# Reading an antibody interface with Immunity protein 8

The starting design was an antibody Fv, a pair of heavy-chain and light-chain variable domains, set against a mostly helical face of Immunity protein 8 from Flavobacteriales (possibly just one domain of that protein). All structures and effects described here came from prediction, and real binding may differ.

Target sequence: MSVEQTDKIDFISITPNQKVQLTISDHLEWDENGDHILILQKKLNAYLDFIESGQIPKNYSSAREKGIIISISIKFFPNEFALNFLKEAEKIISSAGYEFSWEYHP

Starting design: VH: EVKLVESGGGLVKPGGSLKLSCAASGFTLSDYVMSWVRQTADKRLEWVASIFITGQKRYSGSVKGRFTISRDIARNILYLQMSSLRSEDTAMYYCARLRLFSSNTSHWGQGTLVTVSS VL: DVVVTQTPLSLPVSLGDQASISCRSSEVSPLALLFGLFEWYLQKPGQSPKLLIYKISNRAPGVPDRFSGSGSGTDFTLKISRVEAEDLGVYYCFDAIQPPFKFGGGTKLEIK

This is the structural model for those sequences.
């Protein structure tokens, strides 16, 4: 699964720190029109909806209480507009009590 | 059926303490962001506090340092411990499952009245 | 803190009228419309508030299509195309972008 499937969770795991991690697999190049940003925005909204609608499986319940991480594995390094988007998304996601990170993974 | 029932309201003197409870049924409250919202006599609504799915807590500036939100996951109960109460804390206190990012509907309890008076 | 200004405070109408209620947030998050963390509630007499509109423009389950929400920048609007008696009560907007969350001051929809 990947970022283009905006209604799906690509990967869910438990970290070594016993937190729930929900990972977006982002394989798209960054365009000048912001189409990739819109796709990523829809993906993030679906992840947040999944988290807050009781859809996290019950076997994750104790890890969920230790923390929830939304992570993006990004194949193409973000441009300046995408970096600003990611920074603003982190602010909003962190204010809701979740952790947010992204990692460049070519 | 989602149901929230508040209790523990009453009359208390300024400087006093009170603990509110909210019994949740029809859902597991730790799966959702849970909040306290209060309504004063002039019908204004004020968000008081939230406990997030991760257990993180956030408070309005008017209650920070005086109120503590907490939950008992095993009993499915949300709490609001109030201390150093002031006359401006007089309100109907609602327990609420508020919508933040979720597409699910919000739910509110019936409220419990807290009166802070000499 | 964010300040949410709701207007009007009182909205007298005749049944069948169109009604419009506005909220303005004092702060703009570039992502406010992105995540749509803005809601409308209706509180009927003797009841707790009930969700009417979520994510700026989506009607909650069971809410009639005569209710619509919209928003642009810091400005958000609730419209009722044809007011019915069951619509009377106090309307609140709710800005849930970042804590501290803020409700508007309320709009009492009432018969002339």
């Amino acid at each position: 699964m990947s970022v283009e499937q905006t209604d799906k969770i690509d990967f869910i795991s438990i970290t070594p720190n016993q937190k729930v991690q929900l990972t977006i697999s982002d394989h798209l190049e960054w365009d000048e029109n912001g189409d990739h940003i819109l796709i990523l925005q829809k993906k993030l909204n679906a992840y947040l909806d999944f988290i807050e609608s009781g859809q996290i499986p019950k076997n994750y319940s104790s890890a969920r209480e230790k923390g929830i991480i939304i992570s993006i594995s990004i194949k193409f390094f973000p441009n300046e507009f995408a970096l600003n988007f990611l920074k603003e998304a982190e602010k909003i996601i962190s204010s809701a009590g979740y952790e947010f990170s992204w990692e460049y993974h070519p | 059926e989602v149901k929230l029932v508040e209790s523990g309201g009453g009359l208390v003197k300024p400087g006093g303490s009170l603990k509110l409870s909210c019994a949740a049924s029809g859902f597991t409250l730790s799966d959702y962001v849970m909040s306290w919202v209060r309504q004063t006599a002039d019908k204004r609504l004020e968000w008081v506090a939230s406990i997030f799915i991760t257990g993180q807590k956030r408070y309005s500036g008017s209650v920070k340092g005086r109120f503590t939100i907490s939950r008992d996951i095993a009993r499915n109960i949300l709490y609001l411990q109030m201390s150093s109460l002031r006359s401006e804390d007089t309100a109907m206190y609602y327990c609420a499952r508020l919508r933040l990012f979720s597409s699910n509907t919000s739910h509110w309890g019936q409220g419990t009245l807290v009166t802070v008076s000499s | 803190d964010v300040v949410v200004t709701q207007t009007p405070l009182s909205l007298p109408v005749s049944l069948g009228d169109q009604a419009s209620i506005s909220c303005r947030s004092s702060e703009v998050s570039p992502l406010a419309l992105l995540f749509g963390l803005f809601e409308w509630y209706l509180q009927k007499p003797g009841q707790s508030p009930k969700l009417l509109i979520y994510k700026i423009s989506n009607r909650a389950p069971g809410v009639p299509d005569r209710f619509s929400g919209s928003g642009s920048g810091t400005d958000f609007t609730l419209k009722i195309s044809r007011v019915e008696a069951e619509d009377l009560g106090v309307y609140y907007c709710f800005d849930a972008i970042q804590p501290p969350f803020k409700f508007g001051g309320g709009t009492k929809l009432e018969i002339k």

Numbering runs sequentially along each chain, not by an antibody scheme, and residues without a chain label belong to the target.

Heavy-chain Asp31 formed a salt bridge with Arg64, while heavy-chain CDR-H2 lay against the region around Gly67, Ala96 and Tyr98. In CDR-H3, heavy-chain Phe101 rested on Leu48, Glu52, Ile92 and Ala96, and heavy-chain Ser103 hydrogen-bonded to Asp49. Light-chain Leu31, Leu34 and Phe35 spread across the target helices bearing Asn45 and Ile92.

Each trial was compared with the incumbent, the best design up to that point.

## Trial 1

Changing light-chain phenylalanine 35 to serine made little difference in the prediction. The ring had contacted Asn45, Leu48 and Ile92, whereas serine only grazed Asn45. Its neighbors may have compensated: light-chain Leu33 gained a backbone hydrogen bond to Gln41 and took over contact with Phe85, while light-chain Leu34 reached Ile92. The incumbent stayed.

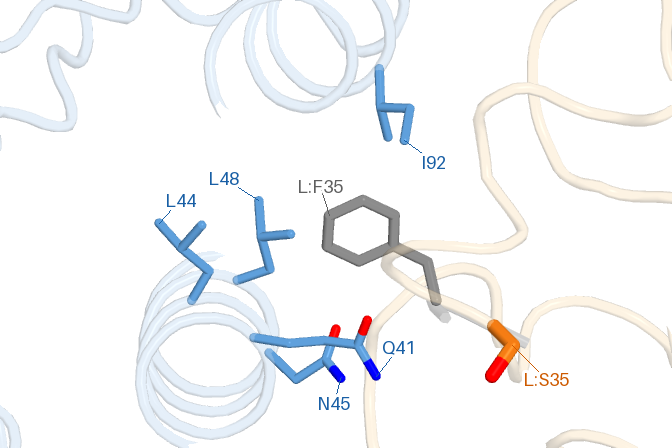
Light-chain phenylalanine 35 (old side chain, gray) to serine (new, orange), with target residues including Asn45, Leu48 and Ile92 in blue. In every panel, a dashed line is a polar contact in that particular model; some don't hold up in repeat predictions, and the text doesn't count them.

## Trial 2

Light-chain leucine 33 to alanine was predicted to stabilize the complex and was carried forward. Neither side chain touched the target consistently. Elsewhere, however, light-chain Ser29 gained a hydrogen bond to Glu88, and heavy-chain Arg58 bonded to the backbone of Ser94 and Ser95. Trimming the leucine may have let the loop, and the Fv with it, settle differently.

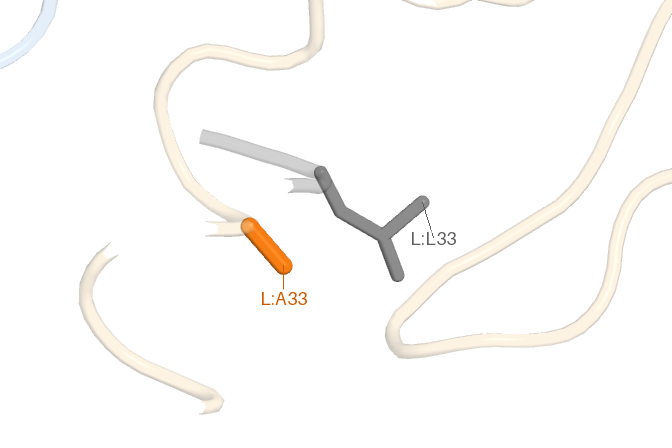
Light-chain leucine 33 to alanine, with no target residue close enough to draw.

## Trial 3

With light-chain serine 29 changed to valine, the design came out behind in the prediction and was dropped. Valine has no hydroxyl to offer Glu88 and found no lasting contact instead. Heavy-chain Arg58 also lost its bonds, and light-chain Leu31 left Phe81, suggesting that the serine helped hold the wider pose.

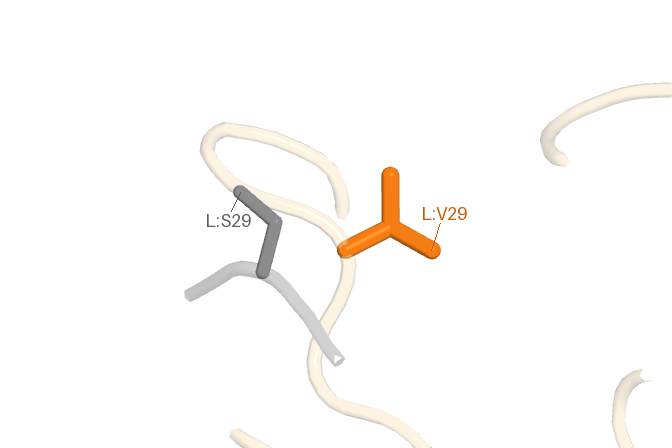
Light-chain serine 29 to valine, with the old binder overlaid on the new pose and no target residue near enough to show.

## Trial 4

Light-chain leucine 31 to histidine was computed to be unfavorable and was not kept. In the incumbent, the leucine lay against Phe81, Asn84, Phe85 and Glu88. Histidine retained only Glu88, and heavy-chain Arg58 again lost its bonds. A flat, polar ring probably suited this partly aromatic patch less well than a flexible hydrocarbon.

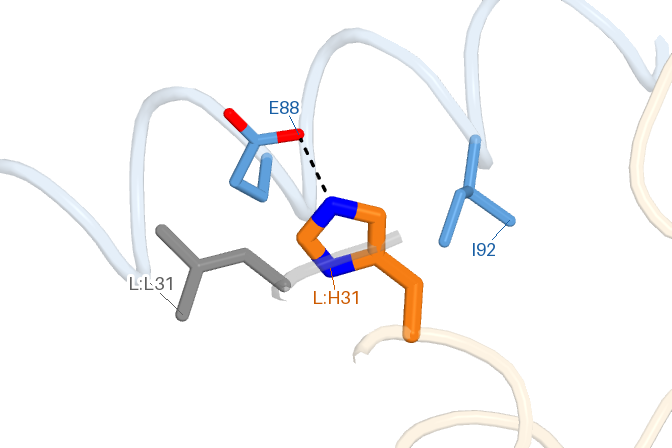
Light-chain leucine 31 to histidine near Glu88 and Ile92, with the old binder overlaid on the new pose.

## Trial 5

Heavy-chain tyrosine 32 to histidine and light-chain glutamine 98 to leucine, made together, came out ahead in the prediction, and both entered the incumbent. Histidine kept the tyrosine's contact with Ser53 and added a hydrogen bond to the backbone of Glu52. Leucine touched Ile92 as glutamine had, but offered it a fully nonpolar partner. Either change could have helped, and their contributions could not be separated.

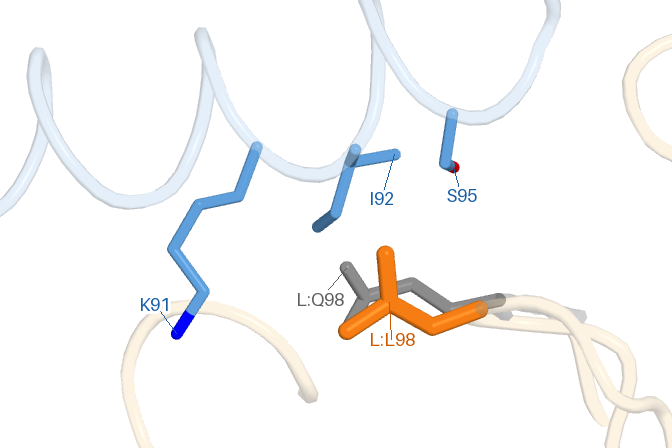
Light-chain glutamine 98 to leucine beside Lys91, Ile92 and Ser95.

## Trial 6

Replacing light-chain leucine 31 with phenylalanine was predicted to destabilize the complex, so leucine remained. The ring met the same target residues, but light-chain Phe35 lost a backbone hydrogen bond to Asn45. Since histidine had also fallen behind, shape may have mattered here as well as polarity.

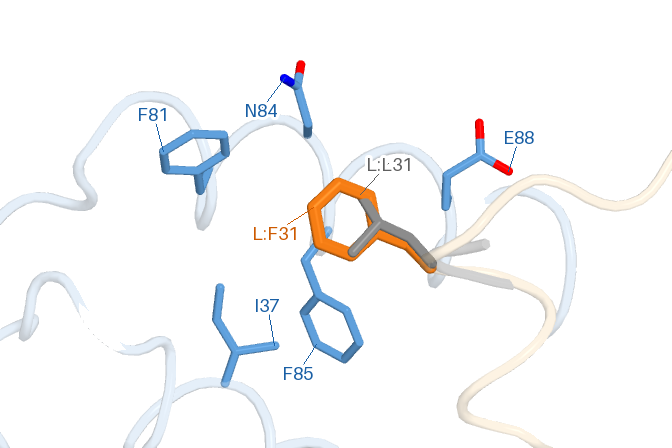
Light-chain leucine 31 to phenylalanine near Phe81, Asn84, Phe85 and Glu88.

## Trial 7

Heavy-chain phenylalanine 101 to aspartate was computed to be roughly neutral and was not adopted. The phenylalanine had contacted Leu48, Glu52 and Ile92, with a backbone hydrogen bond to Glu52. Aspartate instead lay against Ser53 and the like-charged Asp49. Heavy-chain Asp31 gained a backbone bond to Gly54, and light-chain Leu98 reached Lys91, but these gains did not clearly explain why such a drastic swap was tolerated.

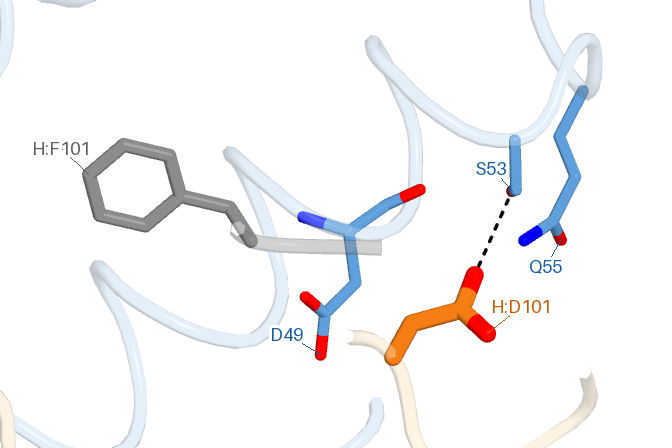
Heavy-chain phenylalanine 101 to aspartate near Asp49, Ser53 and Gln55, with the old binder overlaid on the new pose.

## Trial 8

Changing heavy-chain leucine 100 to phenylalanine was computed to be favorable, giving a new incumbent. Both side chains merely brushed Glu52, while nearby heavy-chain Ser102 gained contact with Ser53. The larger ring may have braced CDR-H3, though the contacts offered little explanation.

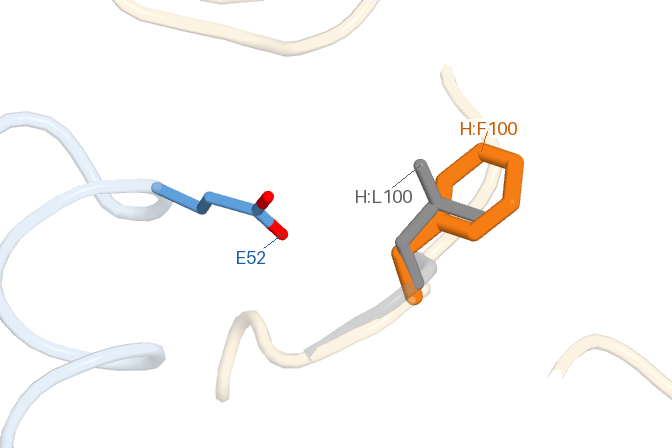
Heavy-chain leucine 100 to phenylalanine beside Glu52.

## Trial 9

Light-chain leucine 31 to phenylalanine, made on this updated incumbent, came out behind in the prediction and was discarded. Its own partners were unchanged, and heavy-chain Gln56 gained a bond to the Gly97 backbone. However, light-chain Leu34 left Leu38, light-chain Phe35 left Gln41, and heavy-chain Ile53 left Glu52. The ring seemed to fit at its neighbors' expense.

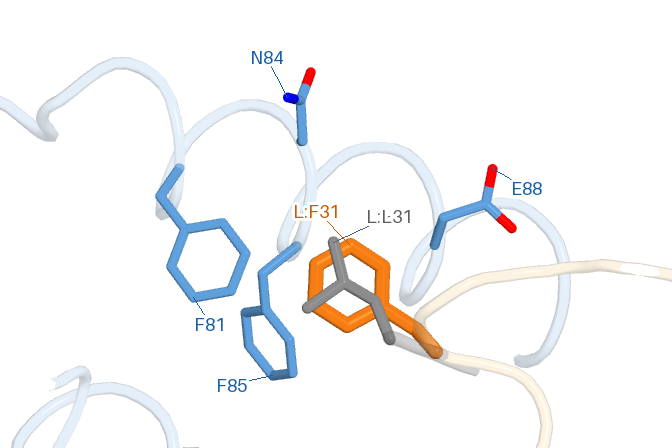
Light-chain leucine 31 to phenylalanine, shown with Phe81, Asn84, Phe85 and Glu88.

## Trial 10

Pairing light-chain leucine 31 to phenylalanine with light-chain isoleucine 97 to leucine was predicted to destabilize the complex, and neither change was kept. Both positions retained their partners, Ile92 in the case of light-chain position 97. Light-chain Leu34 lost Leu38 and Phe85, and heavy-chain Ser102 lost Ser53. The phenylalanine had already been unfavorable alone, so the effect of the other change remained unknown.

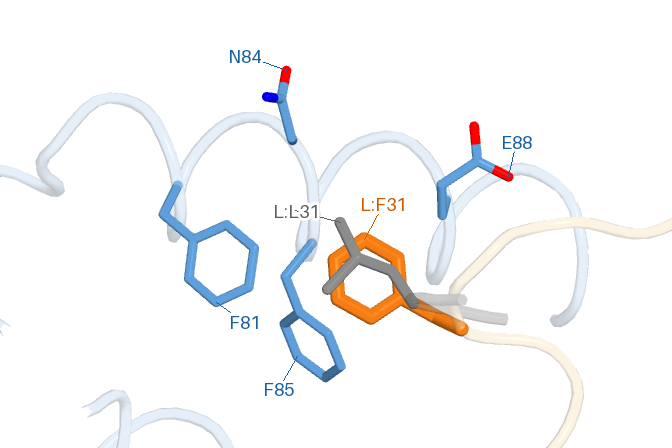
Light-chain leucine 31 to phenylalanine in the paired change, near Phe81, Asn84, Phe85 and Glu88.

## Trial 11

Light-chain phenylalanine 35 to tryptophan was computed to be unfavorable and was set aside. By now the phenylalanine sat between the helices, against Gln41, Leu44, Phe85, Ala89 and Ile92. Tryptophan kept these and added Leu48, but the backbone bond to Asn45 disappeared and light-chain Ile97 lost Ile92. The extra bulk probably nudged the binder out of position.

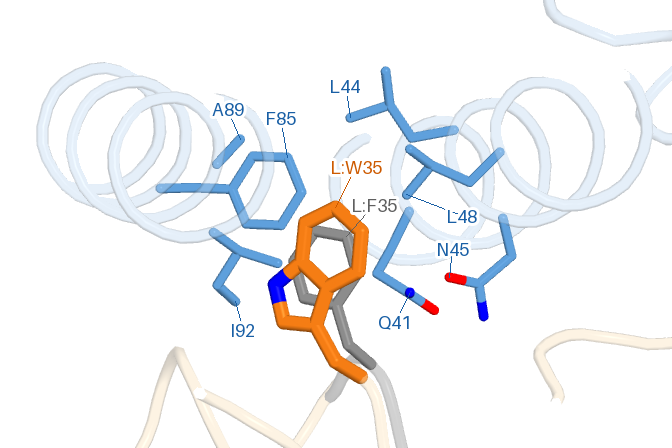
Light-chain phenylalanine 35 to tryptophan among Gln41, Leu44, Leu48, Phe85, Ala89 and Ile92.

## Trial 12

When light-chain phenylalanine 35 became leucine, the design came out far behind in the prediction and was dropped. Leucine retained only Ile92. Light-chain Leu34 took over the bond to Asn45 but left Leu38, while heavy-chain Ser103 and Arg58 lost bonds to Asp49 and Ser94, respectively. Leucine apparently could not fill the groove. Serine had been tolerated in trial 1, perhaps because the ring was not yet seated this way.

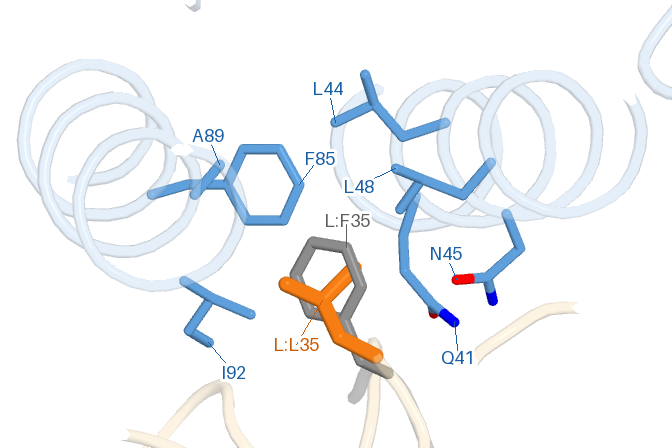
Light-chain phenylalanine 35 to leucine, with Gln41, Leu44, Asn45, Phe85, Ala89 and Ile92.

## Trial 13

Light-chain phenylalanine 35 to tyrosine was predicted to destabilize the complex greatly, leaving the incumbent in place. Tyrosine touched only Leu48 and Ile92 and lost the backbone bond to Asn45. Light-chain Leu31 and Leu34 also slipped from Phe81 and Leu38, respectively. The added hydroxyl probably lacked room or a polar partner in the largely nonpolar groove.

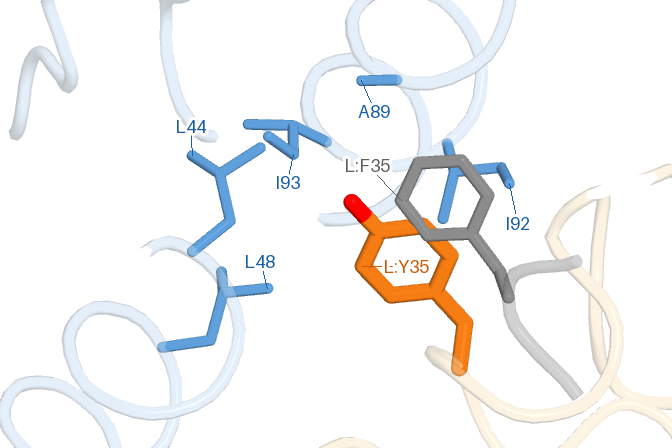
Light-chain phenylalanine 35 to tyrosine near Leu44, Leu48, Ala89 and Ile92, with the old binder overlaid on the new pose.

## Trial 14

Heavy-chain phenylalanine 52 to tyrosine left the prediction about level and was not carried forward. Both rings rested on Ala96, suggesting that this site had room for a hydroxyl but little use for one. Heavy-chain Gln56 gained a bond to the Gly97 backbone, while heavy-chain Thr54 lost Gly67 and light-chain Leu31 lost Phe81.

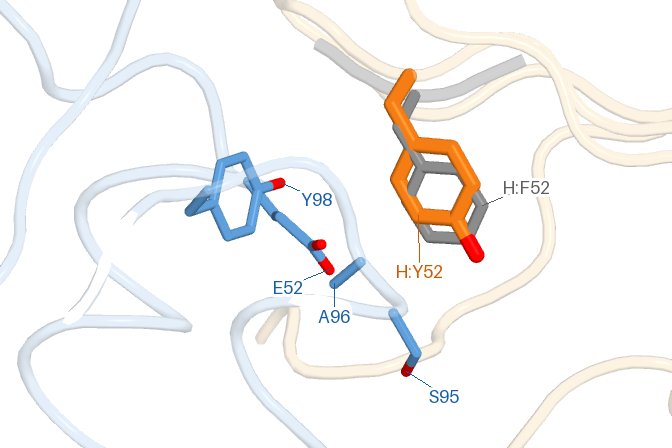
Heavy-chain phenylalanine 52 to tyrosine near Glu52, Ser95, Ala96 and Tyr98.

## Trial 15

Light-chain leucine 98 to isoleucine was computed to be strongly unfavorable and was not kept. Isoleucine still touched Ile92 but traded Lys91 for Ser95, and light-chain Leu31 lost Phe81. Branching nearer the backbone, unlike leucine or the original glutamine, may have strained the loop, although these modest contact shifts did not account for so large an effect.

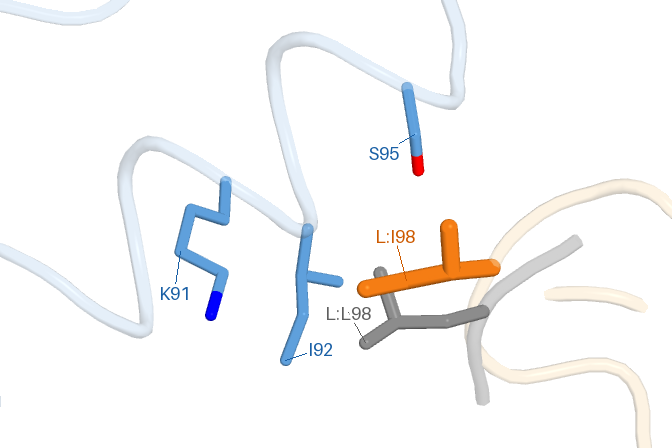
Light-chain leucine 98 to isoleucine beside Lys91, Ile92 and Ser95.

## The final design and what the target wants

The overall best was the design from trial 8, which came out far ahead of the start and had a confidently predicted interface. It carried light-chain Ala33 and Leu98 with heavy-chain His32 and Phe100.

Final design: VH: EVKLVESGGGLVKPGGSLKLSCAASGFTLSDHVMSWVRQTADKRLEWVASIFITGQKRYSGSVKGRFTISRDIARNILYLQMSSLRSEDTAMYYCARLRFFSSNTSHWGQGTLVTVSS VL: DVVVTQTPLSLPVSLGDQASISCRSSEVSPLAALFGLFEWYLQKPGQSPKLLIYKISNRAPGVPDRFSGSGSGTDFTLKISRVEAEDLGVYYCFDAILPPFKFGGGTKLEIK

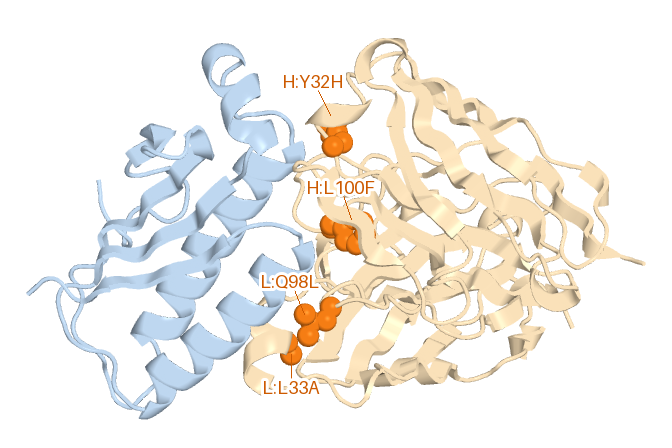
The final complex, with the target in pale blue, the binder in pale orange and side chains that differ from the start as orange spheres.

The predictions favored closely fitted nonpolar side chains on the target's helices: light-chain Phe35 between Leu44, Phe85 and Ile92, light-chain Leu31 against Phe81 and Phe85, and light-chain Leu98 beside Lys91 and Ile92. Around them, they favored a hydrogen-bond donor at light-chain position 29 for Glu88. Heavy-chain Asp31 paired with Lys58 and Arg64, heavy-chain Arg58 with the backbone of Ser94 and Ser95, and heavy-chain Ser103 with Asp49, though these three were never varied.

Positions with little direct contact mattered too, with alanine preferred over leucine at light-chain 33 and phenylalanine over leucine at heavy-chain 100. Heavy-chain positions 52 and 101 tolerated the changes tried. In the final pose, the predictions argued against rings at light-chain 31, valine at light-chain 29, isoleucine at light-chain 98, and even close relatives of phenylalanine at light-chain 35.